The target was a bacterial calcium-binding protein: MPQLVHTPNSQLAGLFTMMEDNLRLPFETEIFGLKVTVERIDLTEGDEIVAVCKRSGKRQKVPILDLSLPSPPPEGAEWIAAYRYWRRGLQ

The starting nanobody, numbered sequentially along its chain, was: EVQLVESGGGLVQPGGSLTLSCAASGSISSFRRMAWYRQAPGKKRELVAGIYSDGRTFYMDSVKGRFTISRDNAKNSVYLQMNSLRAEDTAVYYCAAKKRLGDRYESYWGQGTLVTVSS

Predicted structure:
């Protein structure tokens, strides 16, 4: 795993880039028991990584750390875990 | 359609410097991100450094403090200043860009420029 050092903005941009490069998309999961398709991820102006989820032709952005991952998790899901760990270290 | 052309690769001694350039055929202000990757023989391509449209830069730990990424939107170019070069920096370096198209991103890649660091 590459080390993301110095500032949170630089670390977050690097984490997002590694996640975007390695996370296999699309994948299906559930939000509150409803099946959704995660089509892509995005980095918001509020410095949060979000999943763009689609259900019934409509899209919604959901914080990626709020998603339940499918079993087995998509390839590259270790970068979601890295992001979760990094976020805990900021608190 | 976007074309990316890298230049500036060459042979350099350890401790030396090179500047890589990546010229885009279209406006780079429309890209969400431009980044440099490298691939050494027998190894997987790896991310080196990048710059996002909002100006945020990032560097992998192996190059931080030695490499600097920058861009010139007027020249549609991104640069990688490489200082204190080491043998392990030997690789083909690729410029890559991500552009948002509707609900997805498309990636564009250059053909690469070879950097050899050897005494």
């Amino acid at each position: 795993m590459p080390q993301l050092v110095h500032t949170p903005n630089s670390q977050l941009a690097g984490l997002f880039t590694m996640m975007e490069d390695n996370l296999r998309l699309p994948f299906e999961t559930e939000i509150f028991g409803l099946k959704v398709t995660v089509e892509r991820i995005d980095l918001t102006e509020g410095d949060e990584i979000v999943a763009v989820c689609k259900r019934s032709g409509k899209r919604q952005k959901v914080p990626i750390l709020d998603l339940s991952l499918p079993s087995p998790p998509p390839e590259g899901a270790e970068w979601i875990a890295a992001y979760r760990y990094w976020r805990r270290g900021l608190q | 359609e976007v074309q990316l052309v890298e230049s500036g690769g060459g042979l350099v001694q350890p401790g030396g410097s090179l500047t890589l350039s990546c010229a885009a055929s279209g406006s780079i202000s429309s890209f969400r991100r431009m980044a440099w990757y490298r691939q050494a023989p027998g190894k997987k391509r790896e991310l080196v450094a990048g710059i996002y449209s909002d100006g945020r830069t990032f560097y992998m730990d192996s190059v931080k403090g030695r490499f600097t990424i920058s861009r010139d939107n007027a020249k549609n170019s991104v640069y990688l200043q490489m200082n204190s070069l080491r043998a392990e920096d030997t690789a083909v370096y690729y410029c890559a860009a991500k552009k948002r198209l509707g609900d997805r991103y498309e990636s564009y890649w250059g053909q690469g420029t070879l950097v050899t660091v050897s005494s």

All the structures and binding effects described here were predicted by computation, and none was measured.

## Trial 1: R56V + Y105V

R56V in CDR2, together with Y105V in CDR3, was predicted to improve binding over the starting design. R56 had rested against the target's N9 and L43 and formed a salt bridge with its D47, whereas the compact valine sat against N9 and S10 on a target helix. Y105 had only grazed the target, and V105 made no lasting contact. The pose also shifted, and the binder's R33 lost its salt bridge to target E20. Valine may have let CDR2 settle better against the helix, but neither mutation was tested alone. Both were carried forward as the running best.

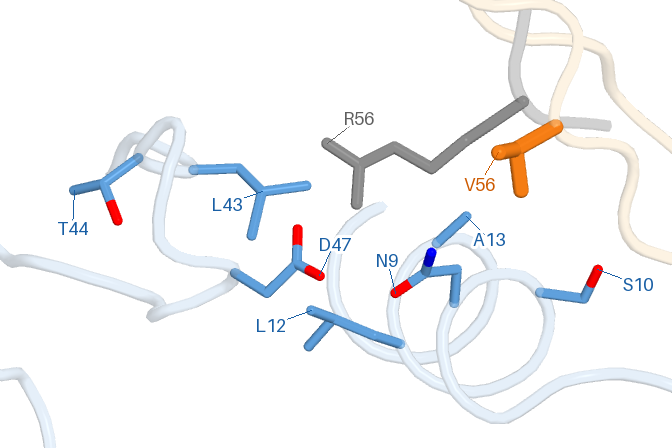
R56V near target N9, S10, L43 and D47, with the old side chain gray, the new one orange and target residues blue. Only one of the repeated predictions is pictured each time, with dashes for its possible hydrogen bonds; the text goes by what most predictions agree on, which may be fewer bonds.

## Trial 2: Y52H + D103Q

With Y52H + D103Q, predicted binding was greatly reduced from the running best. In CDR2, Y52 had covered target A13 and F16 and hydrogen-bonded to T17. In CDR3, D103 had made a salt bridge with target R59 and a backbone hydrogen bond to R40. The variant could not be placed reliably. Histidine offers less nonpolar surface and glutamine lacks the charge, so either could have been responsible.

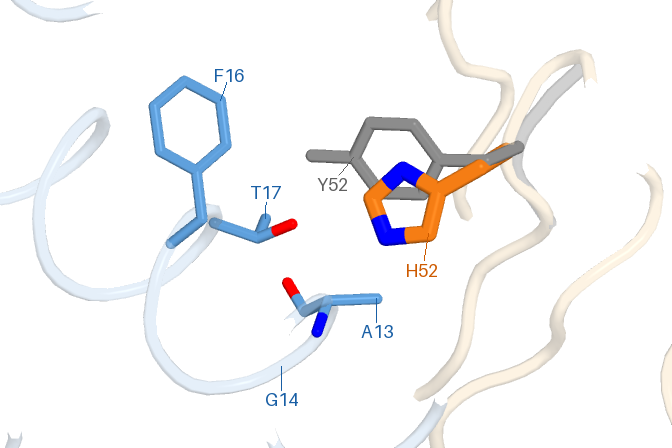
Y52H overlaid on the earlier pose, beside target A13, F16 and T17.

## Trial 3: F58H + D103E

F58H + D103E came out far behind in the prediction. F58, in CDR2, had lain across the target helix at A13, G14 and T17, where the small alanine and glycine leave room for a flat ring. Histidine makes that ring smaller and more polar, while glutamate at 103 keeps the charge but extends its reach. No dependable pose emerged to help separate these effects.

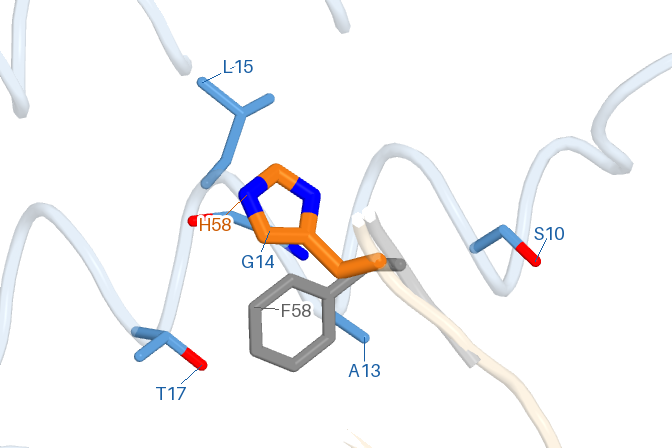
F58H laid onto the earlier pose, with target A13, G14 and T17.

## Trial 4: D103L

On its own, D103L was predicted to impair binding severely. The binding geometry became uncertain, but leucine cannot replace the aspartate's salt bridge to target R59. A hydrocarbon side chain probably suited this spot poorly, since its partners, R40 and R59, are both positively charged residues on the target's strands.

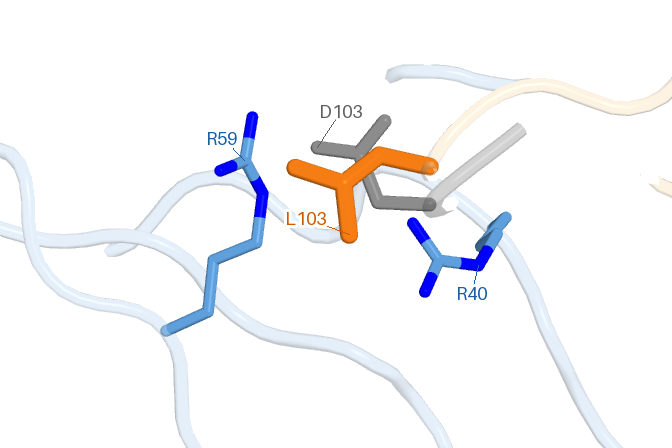
D103L superimposed on the earlier pose, next to target R40 and R59.

## Trial 5: V56L

Predicted binding was sharply reduced by V56L. Valine had fitted against target N9 and S10, and adding a single carbon left the complex without a trustworthy arrangement. Leucine branches farther from the backbone, so I suspect its shape fitted poorly this close to the helix, despite the similar chemistry.

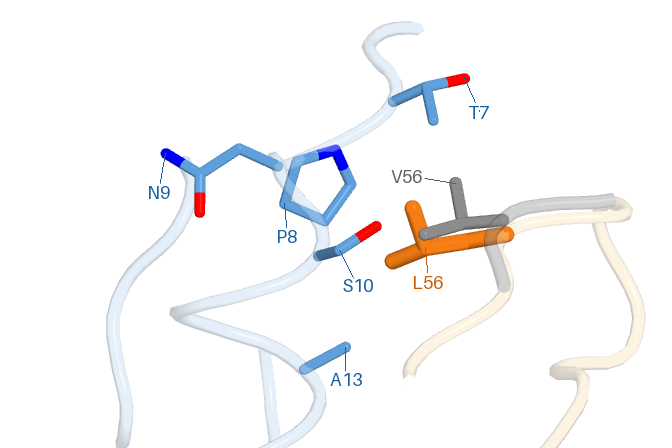
V56L with target P8, N9, S10 and A13.

## Trial 6: Y52W

Y52W fell far behind the running best in the prediction. No reliable pose showed whether tryptophan could keep tyrosine's contacts with target A13, F16 and T17. Its rigid double ring may have been too bulky here, since extra hydrophobic surface helps only when there is room for it.

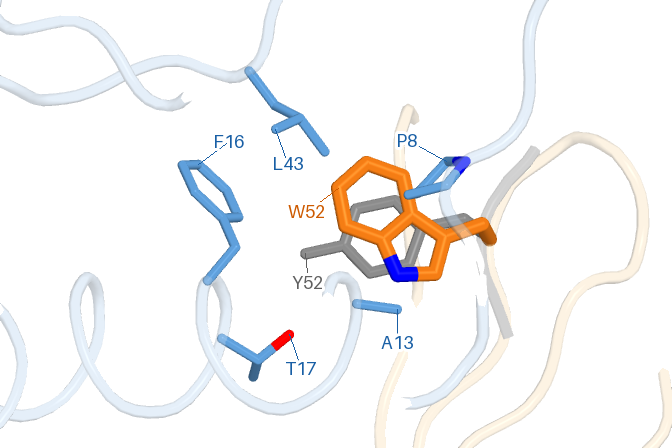
Y52W among target A13, F16, T17 and L43.

## Trial 7: R33A

The CDR1 mutation R33A was predicted to impair binding greatly. In the running best, R33 had only brushed target T17, E20 and D21, so its contacts did not explain a loss this large, and the variant had no clear placement. One possibility is that its positive charge complemented the two acidic residues even without a steady salt bridge.

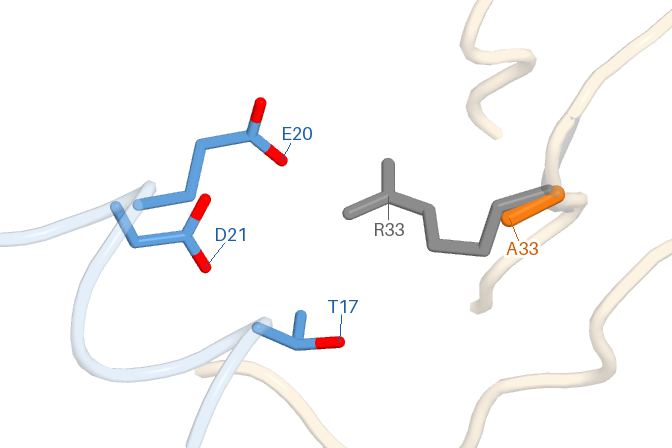
R33A overlaid on the earlier pose, near target T17, E20 and D21.

## Trial 8: R32E

Reversing a CDR1 charge with R32E left predicted binding much reduced. R32 had leaned on target F16 and paired with E20. The new contacts could not be established, but glutamate would put a negative charge near that same E20, plausibly turning attraction into repulsion.

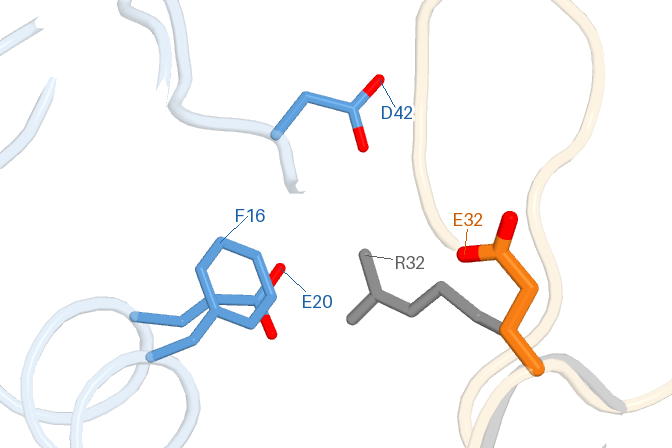
R32E laid onto the earlier pose, with target F16, E20 and D42.

## Trial 9: F58N

F58N came out a long way behind in the prediction. It removed the ring that had covered target A13, G14 and T17, and no convincing complex resulted. As a single mutation, it showed that position 58 was sensitive in its own right, probably because a small polar amide cannot cover that shallow stretch of helix.

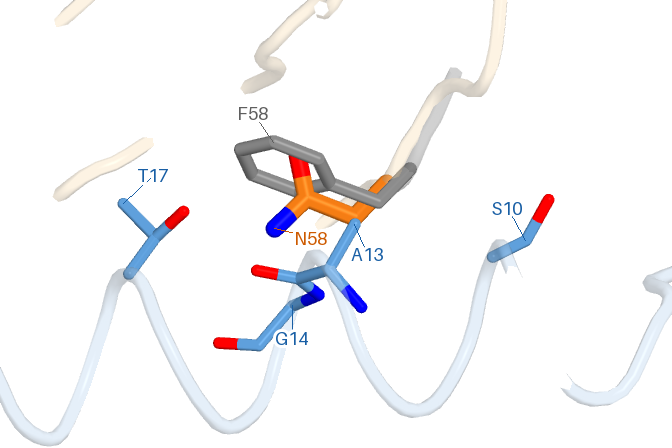
F58N superimposed on the earlier pose, beside target S10, A13, G14 and T17.

## Trial 10: V56L + T57Y

The adjacent CDR2 mutations V56L + T57Y were predicted to impair binding heavily. L56 still touched target N9 but lacked valine's contact with S10. Y57 kept the backbone hydrogen bond to S10 and added packing against L4, near the target's N terminus. Since V56L had already fared badly alone, leucine may account for the loss, and the added tyrosine contact did not rescue it.

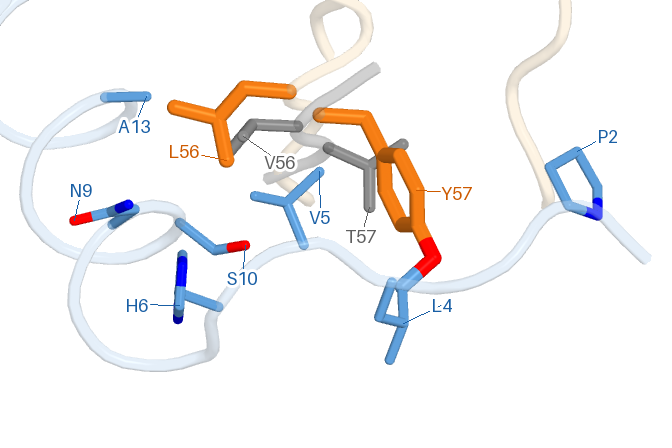
V56L + T57Y near target L4, H6, N9 and S10.

## Trial 11: R33H + D103E

For R33H + D103E, predicted binding was strongly reduced. The pose was unresolved, so any explanation rests on chemistry. Histidine is shorter than arginine and mostly neutral, offering little to target E20 and D21, while glutamate may have been too long to reproduce aspartate's pairing with target R59. D103E had now appeared in two unfavorable pairs, though never alone.

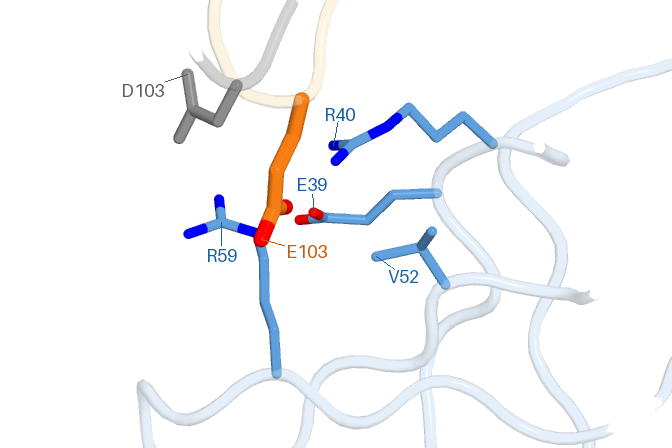
D103E overlaid on the earlier pose, with target E39, R40 and R59.

## Trial 12: R33Y + V56I

The prediction put R33Y + V56I far behind the running best. Tyrosine removed the positive charge near target E20 and D21, and isoleucine enlarged the side chain that had met target N9 and S10. Isoleucine does preserve valine's branching near the backbone, but with a second mutation and no credible pose, its own effect remained unknown.

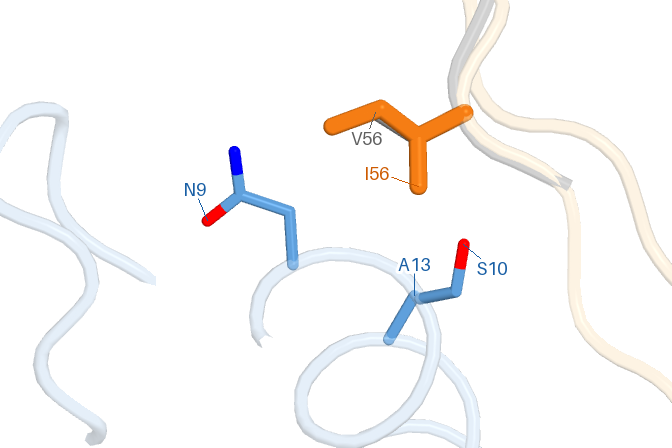
V56I laid onto the earlier pose, beside target N9, S10 and A13.

## Trial 13: Y52N + K98H

Y52N + K98H was predicted to impair binding by a wide margin. Y52 had covered target A13 and F16, and K98 in CDR3 had rested against target E20. Neither replacement could be located with confidence. Asparagine was probably too short and polar for the hydrophobic patch, and histidine would give up most of lysine's charge beside an acid.

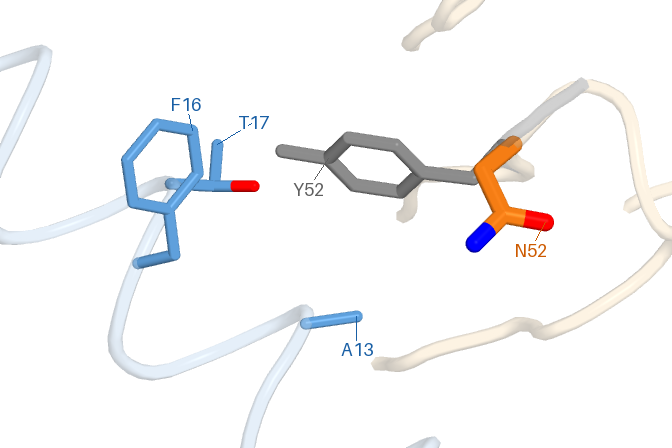
Y52N superimposed on the earlier pose, near target A13, F16 and T17.

## Trial 14: F58R + Y59F

Predicted binding was greatly reduced with F58R + Y59F in CDR2. Y59 had made no persistent target contact, whereas F58 had spanned target A13, G14 and T17. A charged arginine over that uncharged surface seems the likelier cause, although the variant's placement was uncertain and an indirect effect of Y59F could not be excluded.

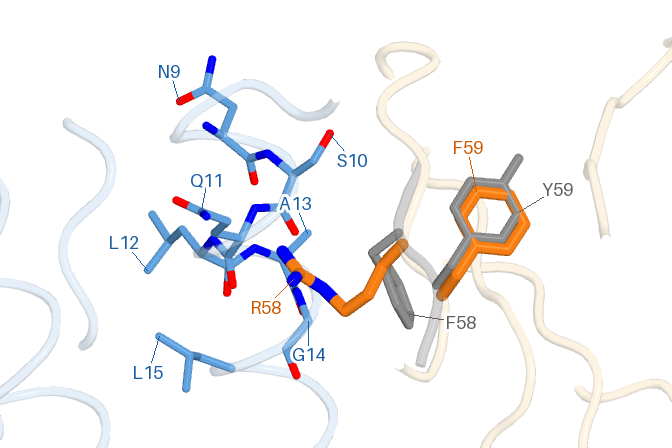
F58R + Y59F overlaid on the earlier pose, with target S10, A13 and G14.

## Trial 15: V56Q + F58S

V56Q + F58S also came out far behind in the prediction. Both mutations swapped nonpolar side chains for polar ones along the target helix, one at N9 and S10 and the other at A13, G14 and T17. No well-defined complex was obtained. Serine would probably leave a gap where the ring had been, and glutamine may not match valine's compact fit.

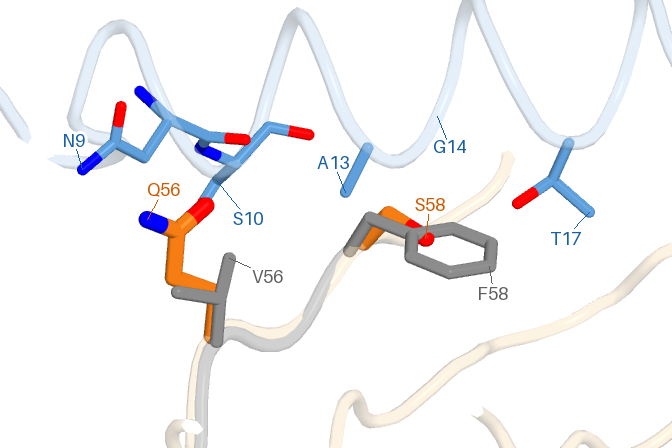
V56Q + F58S laid onto the earlier pose, beside target N9, S10, A13, G14 and T17.

## Trial 16: Y52I + F58V

Combining Y52I + F58V was predicted to impair binding severely. The two rings had together covered target A13, G14, F16 and T17. Their replacements were hydrophobic, yet gave no reliable pose. Both are shorter and branch next to the backbone, which suggests that reach and shape mattered at one or both positions.

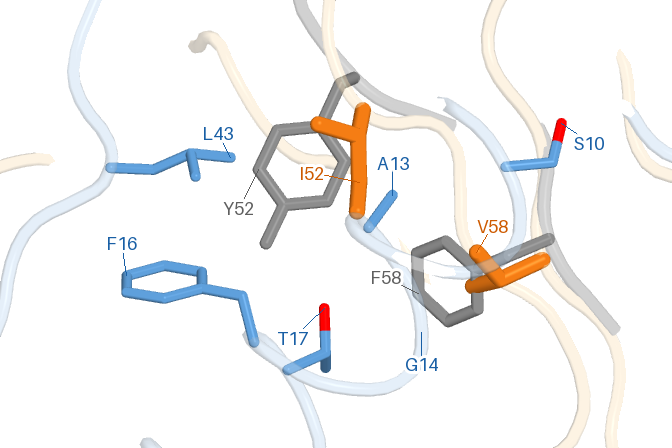
Y52I + F58V superimposed on the earlier pose, near target A13, G14, F16 and T17.

## Trial 17: Y52M

With Y52M, predicted binding was greatly improved. Methionine kept the packing against target A13 and F16 while giving up tyrosine's hydrogen bond to T17. The binder's R33 now hydrogen-bonded to T17 and regained its salt bridge with target E20. Elsewhere, the binder's K98 lost its contact with E20, and its R32 replaced R100 as the positive charge lying close to target R40.

A flexible, unbranched side chain may have fitted the hydrophobic patch while leaving R33 room to engage. Evidently, position 52 needed neither a ring nor a hydroxyl. Y52M joined R56V + Y105V in the running best.

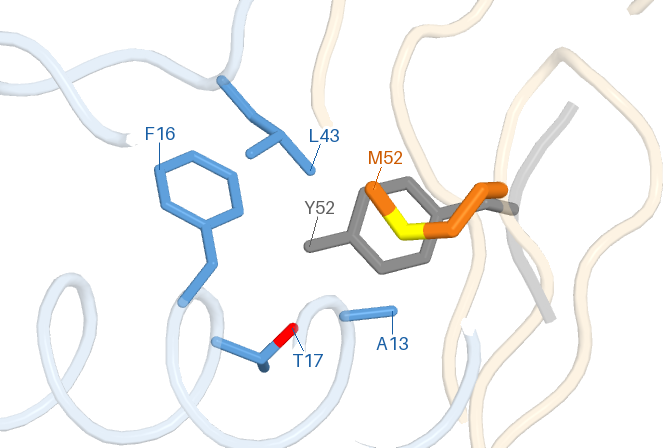
Y52M with target A13, F16, T17 and L43.

## Trial 18: R32S + R100S

R32S + R100S came out behind the new running best in the prediction. R32 had touched target F16 and formed salt bridges with E20 and D42. R100, in CDR3, had also paired with D42 and hydrogen-bonded to the backbone of target L43. Neither serine held a steady contact, presumably for lack of reach. The binder's G102 gained a backbone hydrogen bond to target R40, but R33 lost its bond to target T17. The pair was not kept.

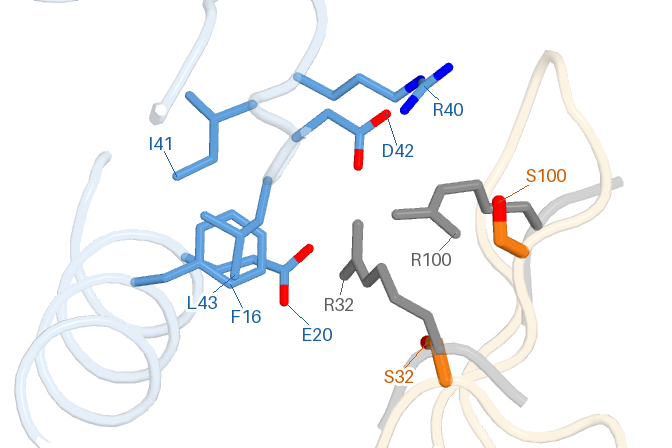
R32S + R100S near target F16, E20, R40, D42 and L43.

## Trial 19: R32Y + R104E

R32Y + R104E was predicted to improve binding. Y32 preserved the packing on target F16 and hydrogen-bonded to E20, giving up arginine's salt bridges along with its like-charge approach to target R40. In CDR3, R104 had hardly reached R40, whereas E104 formed a salt bridge with target R59. The binder's K98 returned to E20, although R100 again lay near R40. Better charge matching around the two target arginines is a plausible explanation, but the contributions of the two mutations were not separated. Both were kept.

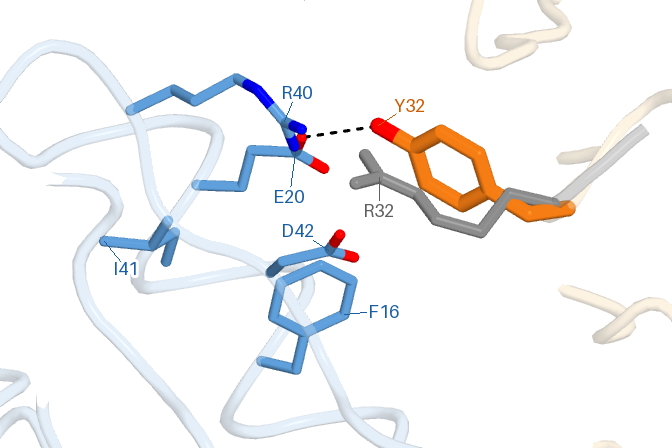
R32Y beside target F16, E20, R40 and D42.

## What the predictions favor

The best design overall carried R32Y + Y52M + R56V + R104E + Y105V and came out far ahead of the start in the prediction, with a confidently modelled interface: EVQLVESGGGLVQPGGSLTLSCAASGSISSFYRMAWYRQAPGKKRELVAGIMSDGVTFYMDSVKGRFTISRDNAKNSVYLQMNSLRAEDTAVYYCAAKKRLGDEVESYWGQGTLVTVSS

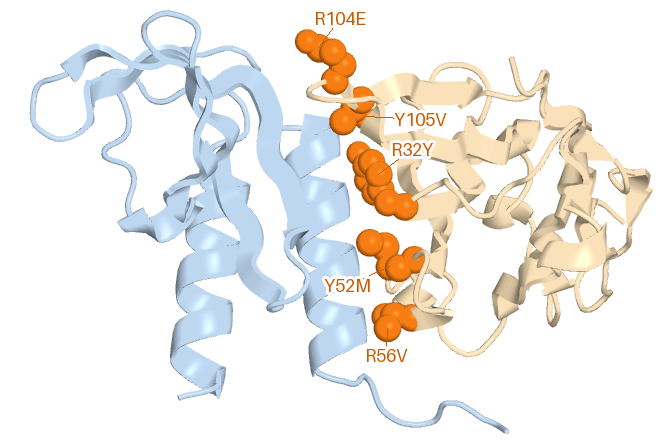
The final complex, with the target pale blue, the binder pale orange and side chains that differ from the start as orange spheres.

Along the target helix, the predictions favor closely fitted nonpolar side chains in CDR2: methionine at 52 against A13 and F16, valine at 56 against N9 and S10, and phenylalanine at 58 over A13, G14 and T17. Y52M was the only gain traced to a single mutation. In support, the binder's T57 backbone bonded to target S10, while the unvaried framework residues Y37, L47 and K64 met target D21, M18 and H6, respectively.

Around that core, they favor complementary charge. The binder's R33 and K98 paired with target E20, R100 paired with D42, and the acidic D103 and E104 both engaged R59. Position 32 appeared to need enough length to reach target F16 and a hydrogen-bond donor for E20, which arginine and tyrosine both supplied.

The changes to avoid are an acid at binder position 32, a truncated side chain at 33, a hydrophobic replacement for D103, a small polar residue at 58, and shortening 32 and 100 together. Added bulk in CDR2 also deserves caution, since even the chemically conservative V56L and Y52W were each predicted to impair binding severely.